Engineer: The target is probable endolytic peptidoglycan transglycosylase RlpA.

Target sequence: MNNITDPRSLQIGQTLRIPKPQALEKAEVVASWYGQYHHGRPMANGEPFDMHGPTIAHKEIPLGTRVLLKNPATGEQATATVTDRGPYIKGRDVDLSYQLAQQLSLDKQGVGNLIMQVL

Starting minibinder sequence: QKIYTFKNAKDLLEALDKGVIKFKKKQLKHLKEFVRQFEKYKEPVGLEIWSENVAGFSYIDENGRFRQTSFNLNKPQ

Analyst: All structures and binding changes here are computed predictions, not measurements.

Engineer: The first trial takes the starting design as the reference. Does the binder bind better with E48→M and N72→F?

Analyst: No, it is predicted to bind far worse. Binder E48 only grazes target Y37, while N72, on the binder's fourth strand, hydrogen-bonds to the backbone of target Q109 and rests against V111. Losing that polar side chain may matter, but the variant has no reliable pose to confirm it.

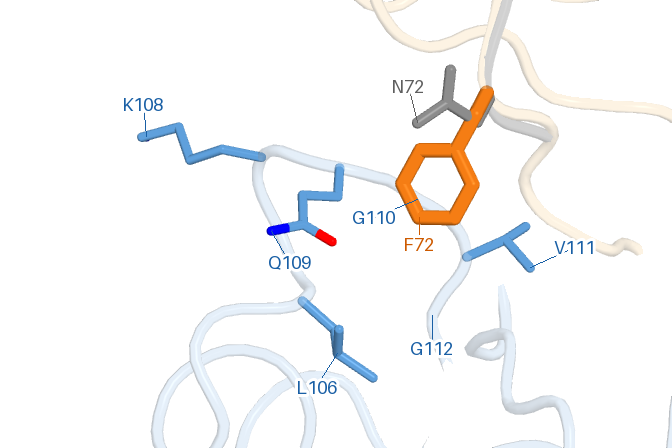
N72→F overlaid on the reference pose near target Q109 and V111, with the old side chain gray, the new one orange and target residues blue. Here and below, any dashes link polar atoms that lie close in one sampled model; only those that persist from model to model count as bonds in the text.

Engineer: True or false: V45→F, W50→P and R67→K change binding very little.

Analyst: False; predicted binding deteriorates sharply. Binder V45 has no stable contact, but W50 lies against target W33 and G35, and binder R67 forms a salt bridge with target D84. The variant cannot be placed confidently. Proline lacks a backbone NH and may disrupt the second strand, though its effect is not isolated.

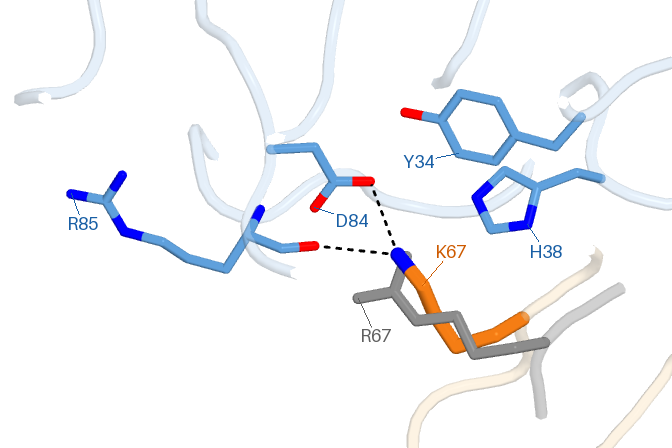
R67→K beside target H38, D84 and R85.

Engineer: Compared with the reference, does Y59→F improve binding?

Analyst: Yes, predicted binding improves, making this the reference. Either ring on the third strand contacts target I89, so removing the hydroxyl may suit that nonpolar neighbour. Elsewhere, binder R67 gains a salt bridge to target D95, which could also help, while binder Q77 leaves target V111.

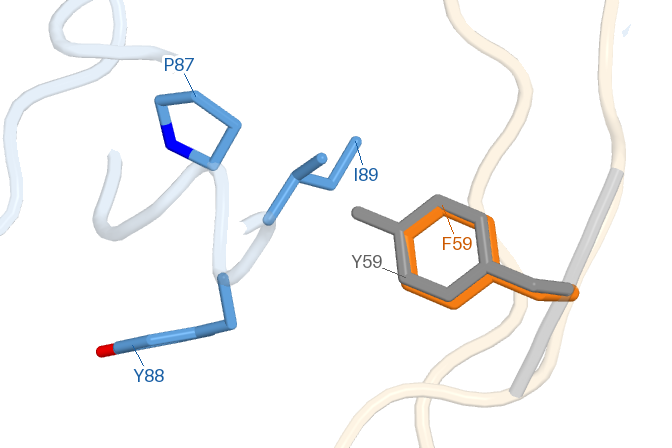
Y59→F beside target P87, Y88 and I89.

Engineer: Does the binder do better with E48→V and Q68→N?

Analyst: No, modelled binding is far worse, with no dependable pose. Binder E48 only brushes target Y37, but Q68, on the fourth strand, lies against target G35 and Y37 and bonds through its backbone to G35 and H38. Asparagine is one carbon shorter and may fit there poorly.

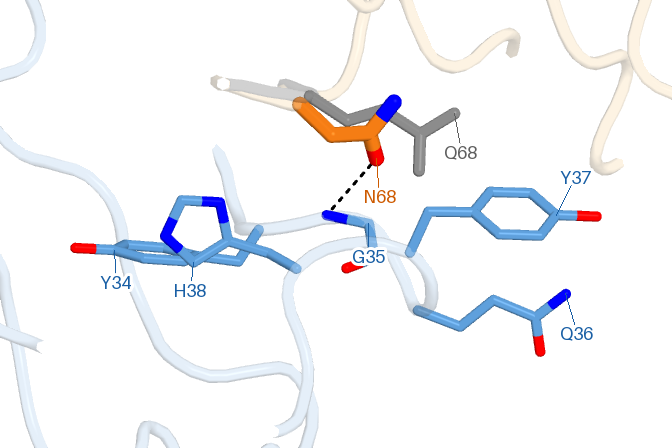
Q68→N beside target G35, Y37 and H38.

Engineer: True or false: E48→Y, S58→E and Q68→N make little difference.

Analyst: False; computed binding falls steeply, and the new contacts are uncertain. Binder S58 has no lasting target contact in the reference. Shortening Q68 is again a suspect, but both trials that do so also replace E48.

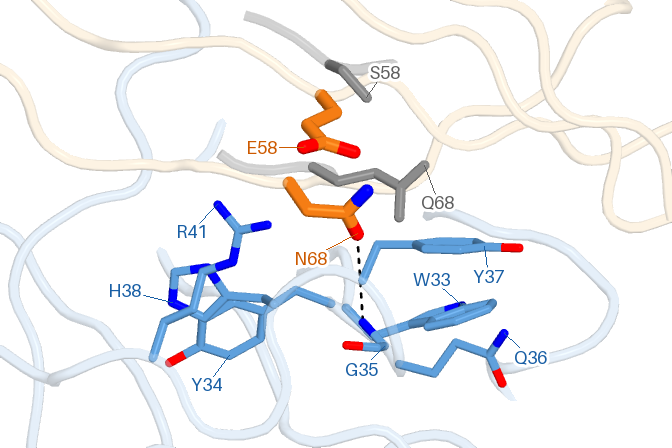
Q68→N and S58→E near target W33, G35, Y37 and H38.

Engineer: Against the reference, does the version with K40→G and Y41→Q bind better?

Analyst: Yes, binding is predicted to improve, and both substitutions carry forward. These binder loop positions make no steady contact with the target before or after, so the contacts do not explain the gain.

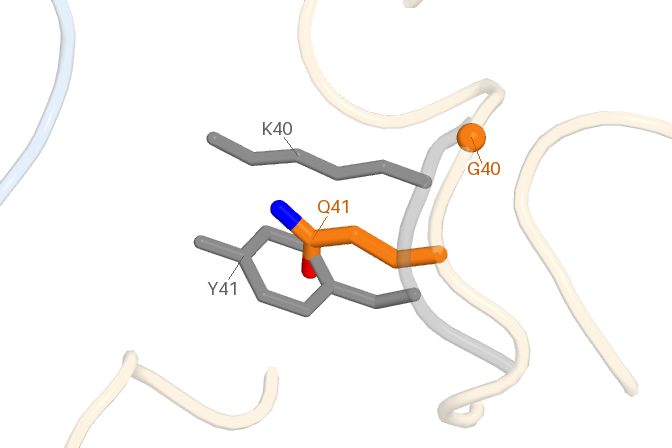
K40→G and Y41→Q, with no target residue close enough to show.

Engineer: Does binding strengthen with G56→T, F59→Y and F71→V?

Analyst: Yes, in the prediction, and this becomes the reference. On the third strand, T56 reaches target W33 and G35, where glycine offers no side chain. Binder E48 and W50 gain contacts with target Q36, although W50 leaves target G35 and binder N53 loses a bond to target K108. The restored Y59 still meets target I89, and position 71 remains peripheral. Filling space with threonine plausibly helps, but cannot take sole credit.

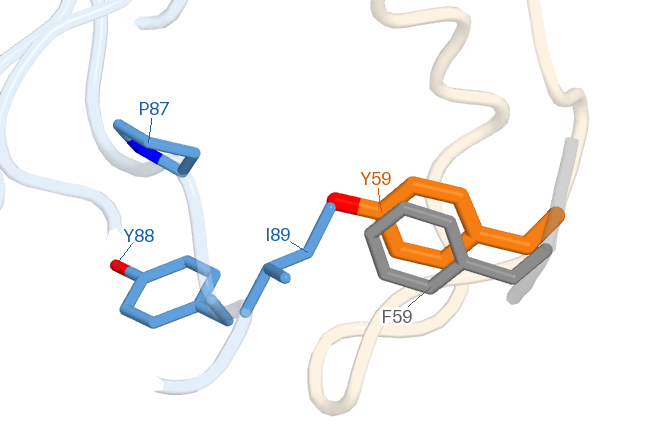
F59→Y beside target P87, Y88 and I89.

Engineer: True or false: E62→K, F66→L and Q68→H leave binding much the same.

Analyst: False; predicted binding is far weaker. K62 gains contact with target Y88, but L66 loses the phenylalanine's packing against target Y37 and R41. H68 touches target Y37 and H38 without the earlier hydrogen bonds, including the backbone pairing with G35. The fourth strand appears less well anchored.

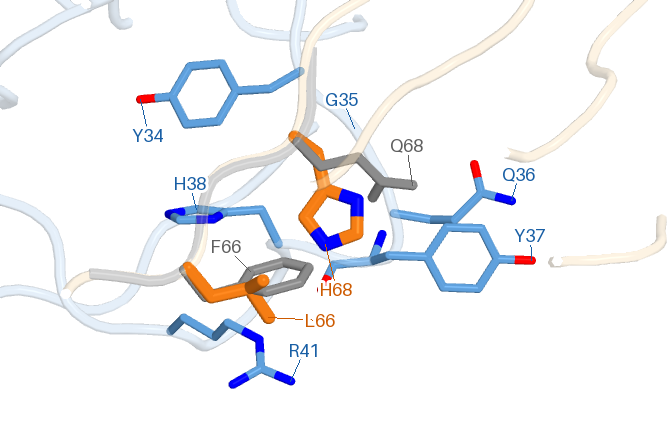
Q68→H and F66→L near target G35, Y37, H38 and R41.

Engineer: Relative to the reference, do Q37→E, Q68→A and Q77→M improve binding?

Analyst: No, computed binding declines. Binder position 37 loses its hydrogen bond to the backbone of target K90, and position 77 its bond to target R92. A68 merely rests against target H38. All three sites give up hydrogen bonds, and new ones from binder E48 to the target backbone apparently do not compensate.

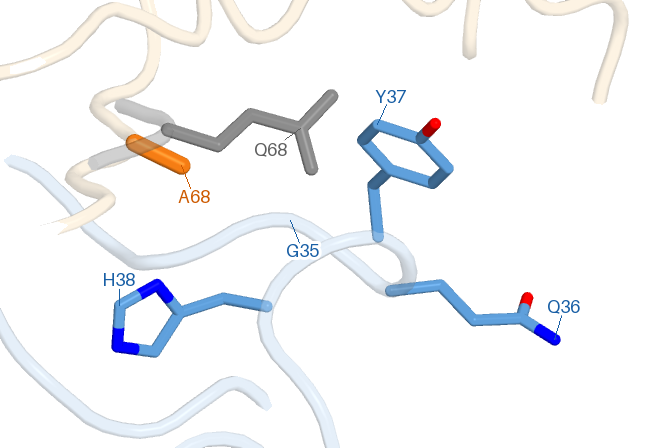
Q68→A beside target G35, Y37 and H38.

Engineer: Does the binder bind better with E48→Y, E62→K and F66→K?

Analyst: No, it is expected to bind worse. K62 reaches target Y88, but Y48 loses the hydrogen bond to target Q36. K66 leaves target Y37 and puts a positive charge near target R41, which probably repels it. Binder R67 also loses its salt bridge to target D84.

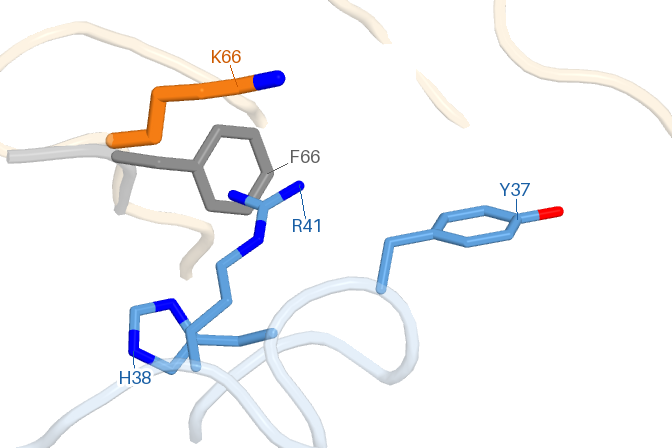
F66→K beside target Y37, H38 and R41.

Engineer: True or false: E62→M alone changes binding very little.

Analyst: True; predicted binding is about the same, and the reference stays. Methionine in this binder loop adds contact with target Y88, while binder Q68 loses a bond to the backbone of target H38. An added contact need not bring a net gain.

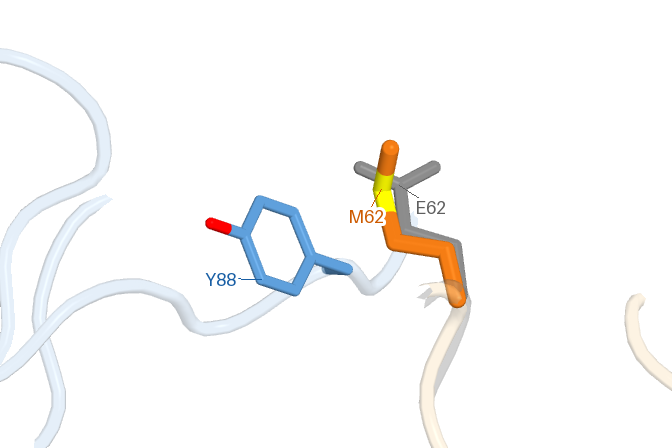
E62→M beside target Y88.

Engineer: Is R67→E an improvement on the reference?

Analyst: No, modelled binding declines. The arginine lies against target H38, pairs with D84 and hydrogen-bonds to the backbone of R85. Glutamate keeps only a glancing contact with target H38. As the sole substitution, it suggests that this acidic site prefers a positive partner.

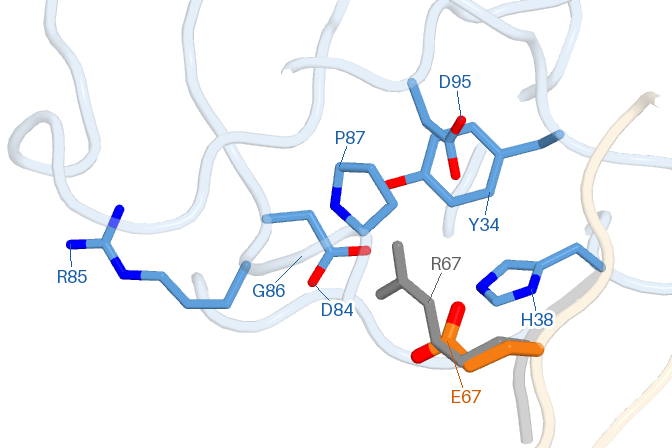
R67→E near target H38, D84, R85 and D95.

Engineer: Is binding better with F34→R, V54→E and Q77→N?

Analyst: No, it is predicted to be far worse. In the reference, binder F34 meets target I89, V54 nestles against target W33 and K108 through G110, and Q77 bonds to target R92. Putting charges at two nonpolar contacts could be costly, though no trustworthy pose emerges.

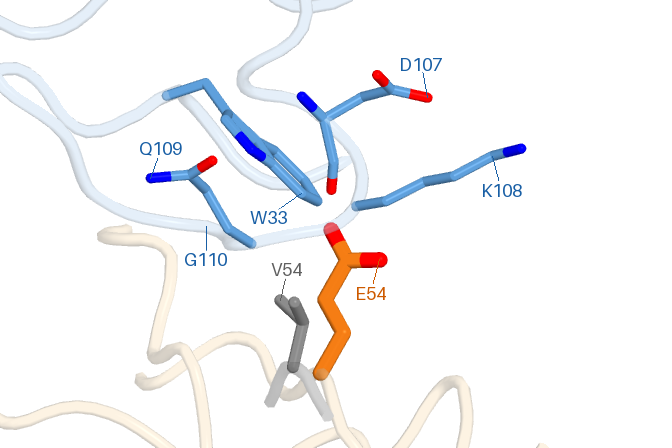
V54→E overlaid on the reference pose near target W33, K108, Q109 and G110.

Engineer: True or false: F38→M, R65→H and R67→K hardly affect binding.

Analyst: False; computed binding deteriorates. Binder M38 still touches target I89, and K67 retains the links to target D84 and R85. H65, however, loses the arginine's salt bridge to target D84 and its bond to the P42 backbone. That may contribute, as may the lost backbone pairing between binder Q68 and target G35.

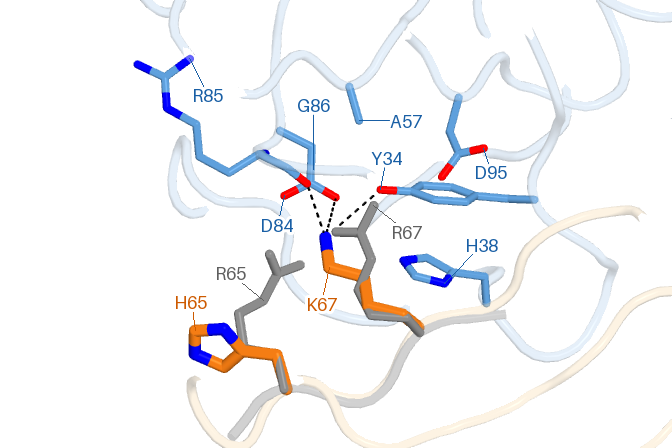
R67→K and R65→H near target Y34, D84 and R85.

Engineer: Compared with the reference, do I3→Q, R65→E and Q68→M strengthen binding?

Analyst: No, predicted binding drops greatly, leaving no clear pose. Binder I3 and Q68 both contact target Y37 in the reference, and E65 puts a negative charge where arginine pairs with target D84. Any of the three could be responsible.

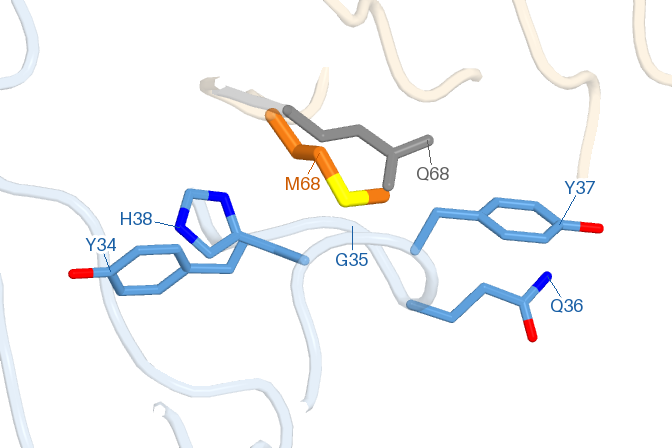
Q68→M overlaid on the reference pose near target G35, Y37 and H38.

Engineer: Does the binder fare better with F34→R, Y59→F and F66→I?

Analyst: No, modelled binding is far worse, and its placement is uncertain. Binder F34 and Y59 normally share target I89, while F66 covers target Y37 and R41. Since Y59→F alone helps an earlier reference, the two lost aromatic rings are likelier causes.

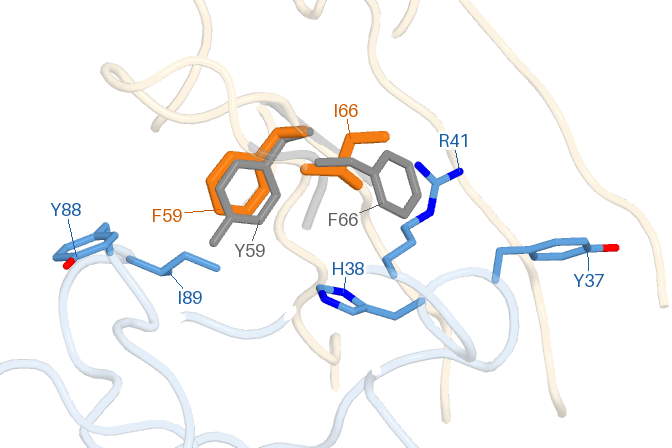
F66→I and Y59→F overlaid on the reference pose near target Y37, R41 and I89.

Engineer: True or false: F34→Q, R65→Q and T69→I have little effect.

Analyst: False; predicted binding deteriorates severely, without a reliable pose. Binder T69 hydrogen-bonds to target S32 and D95, which an isoleucine side chain cannot do. The other substitutions remove a ring beside target I89 and a charge beside target D84, so the cause may be shared.

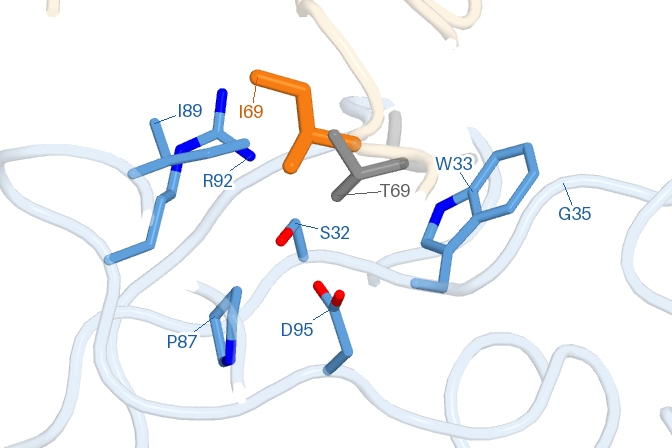
T69→I overlaid on the reference pose near target S32, I89 and D95.

Engineer: Against the reference, does F34→G improve binding?

Analyst: No, computed binding declines. Glycine on the binder's second helix loses the contact with target I89 and may also loosen the helix. Binder Q37 and F57 now touch I89 instead, apparently without making up for the ring.

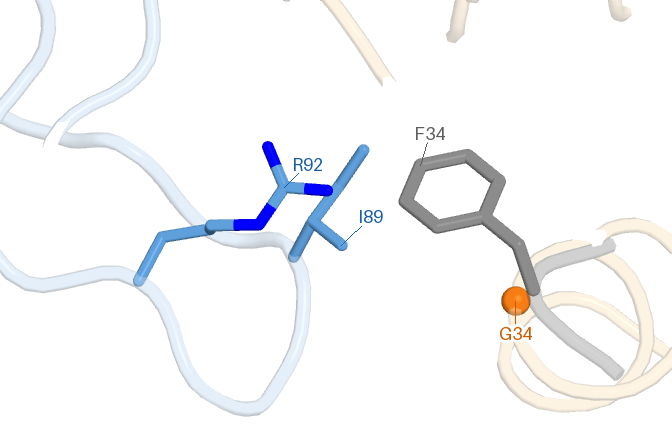
F34→G near target I89 and R92.

Engineer: Does the binder bind better with E48→D and F66→L?

Analyst: No, it is predicted to bind far worse. D48 keeps the hydrogen bond to target Q36 and L66 still meets target R41, but neither packs against target Y37. Binder R67 also loses its salt bridge to target D84. These substitutions preserve charge and hydrophobicity, suggesting that reach and shape matter here.

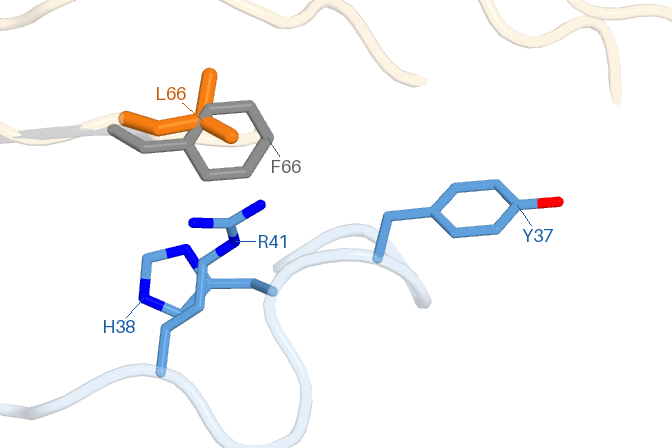
F66→L beside target Y37, H38 and R41.

Engineer: Which design is best overall?

Analyst: The reference carrying K40→G, Y41→Q, G56→T and F71→V, with position 59 back to tyrosine. It is predicted to bind far better than the start, with a confidently modelled interface.

Final sequence: QKIYTFKNAKDLLEALDKGVIKFKKKQLKHLKEFVRQFEGQKEPVGLEIWSENVATFSYIDENGRFRQTSVNLNKPQ

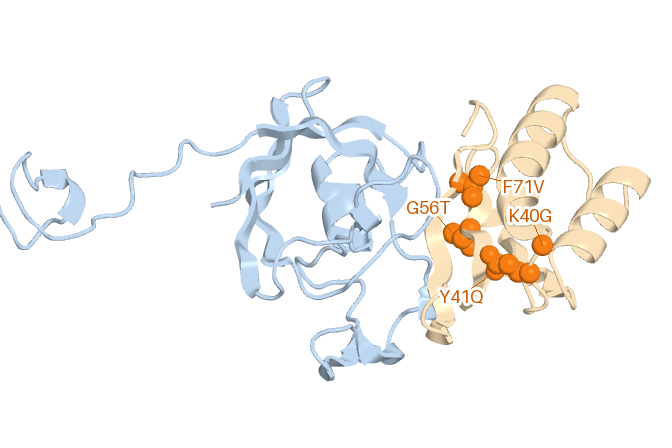
The final complex, with the target pale blue, the binder pale orange and side chains that differ from the start as orange spheres.

Engineer: What does this target want from a binder?

Analyst: The predictions favor a fourth strand that pairs its backbone with target G35 and W33 through binder Q68 and S70. Along it, they favor positive side chains at 65 and 67 facing target D84, an aromatic ring at 66 against target Y37 and R41, and hydrogen-bonding side chains at 68, 69 and 72.

Around that strand, they favor binder aromatics at 34 and 59 and a nonpolar residue at 38 against target I89, compact V54 and T56 beside W50 at target W33, and glutamate at 48 reaching target Q36 and Y37. Single substitutions support keeping binder F34 and R67; most other preferences are inferred from contacts and combined changes.

The predictions argue against reversing the charges facing target D84, placing a positive charge beside target R41, stripping the packing around target Y37 or I89, and putting proline in the second strand. Every variant replacing binder Q68 or F66 is predicted to bind worse, though neither is changed alone, so both are best preserved.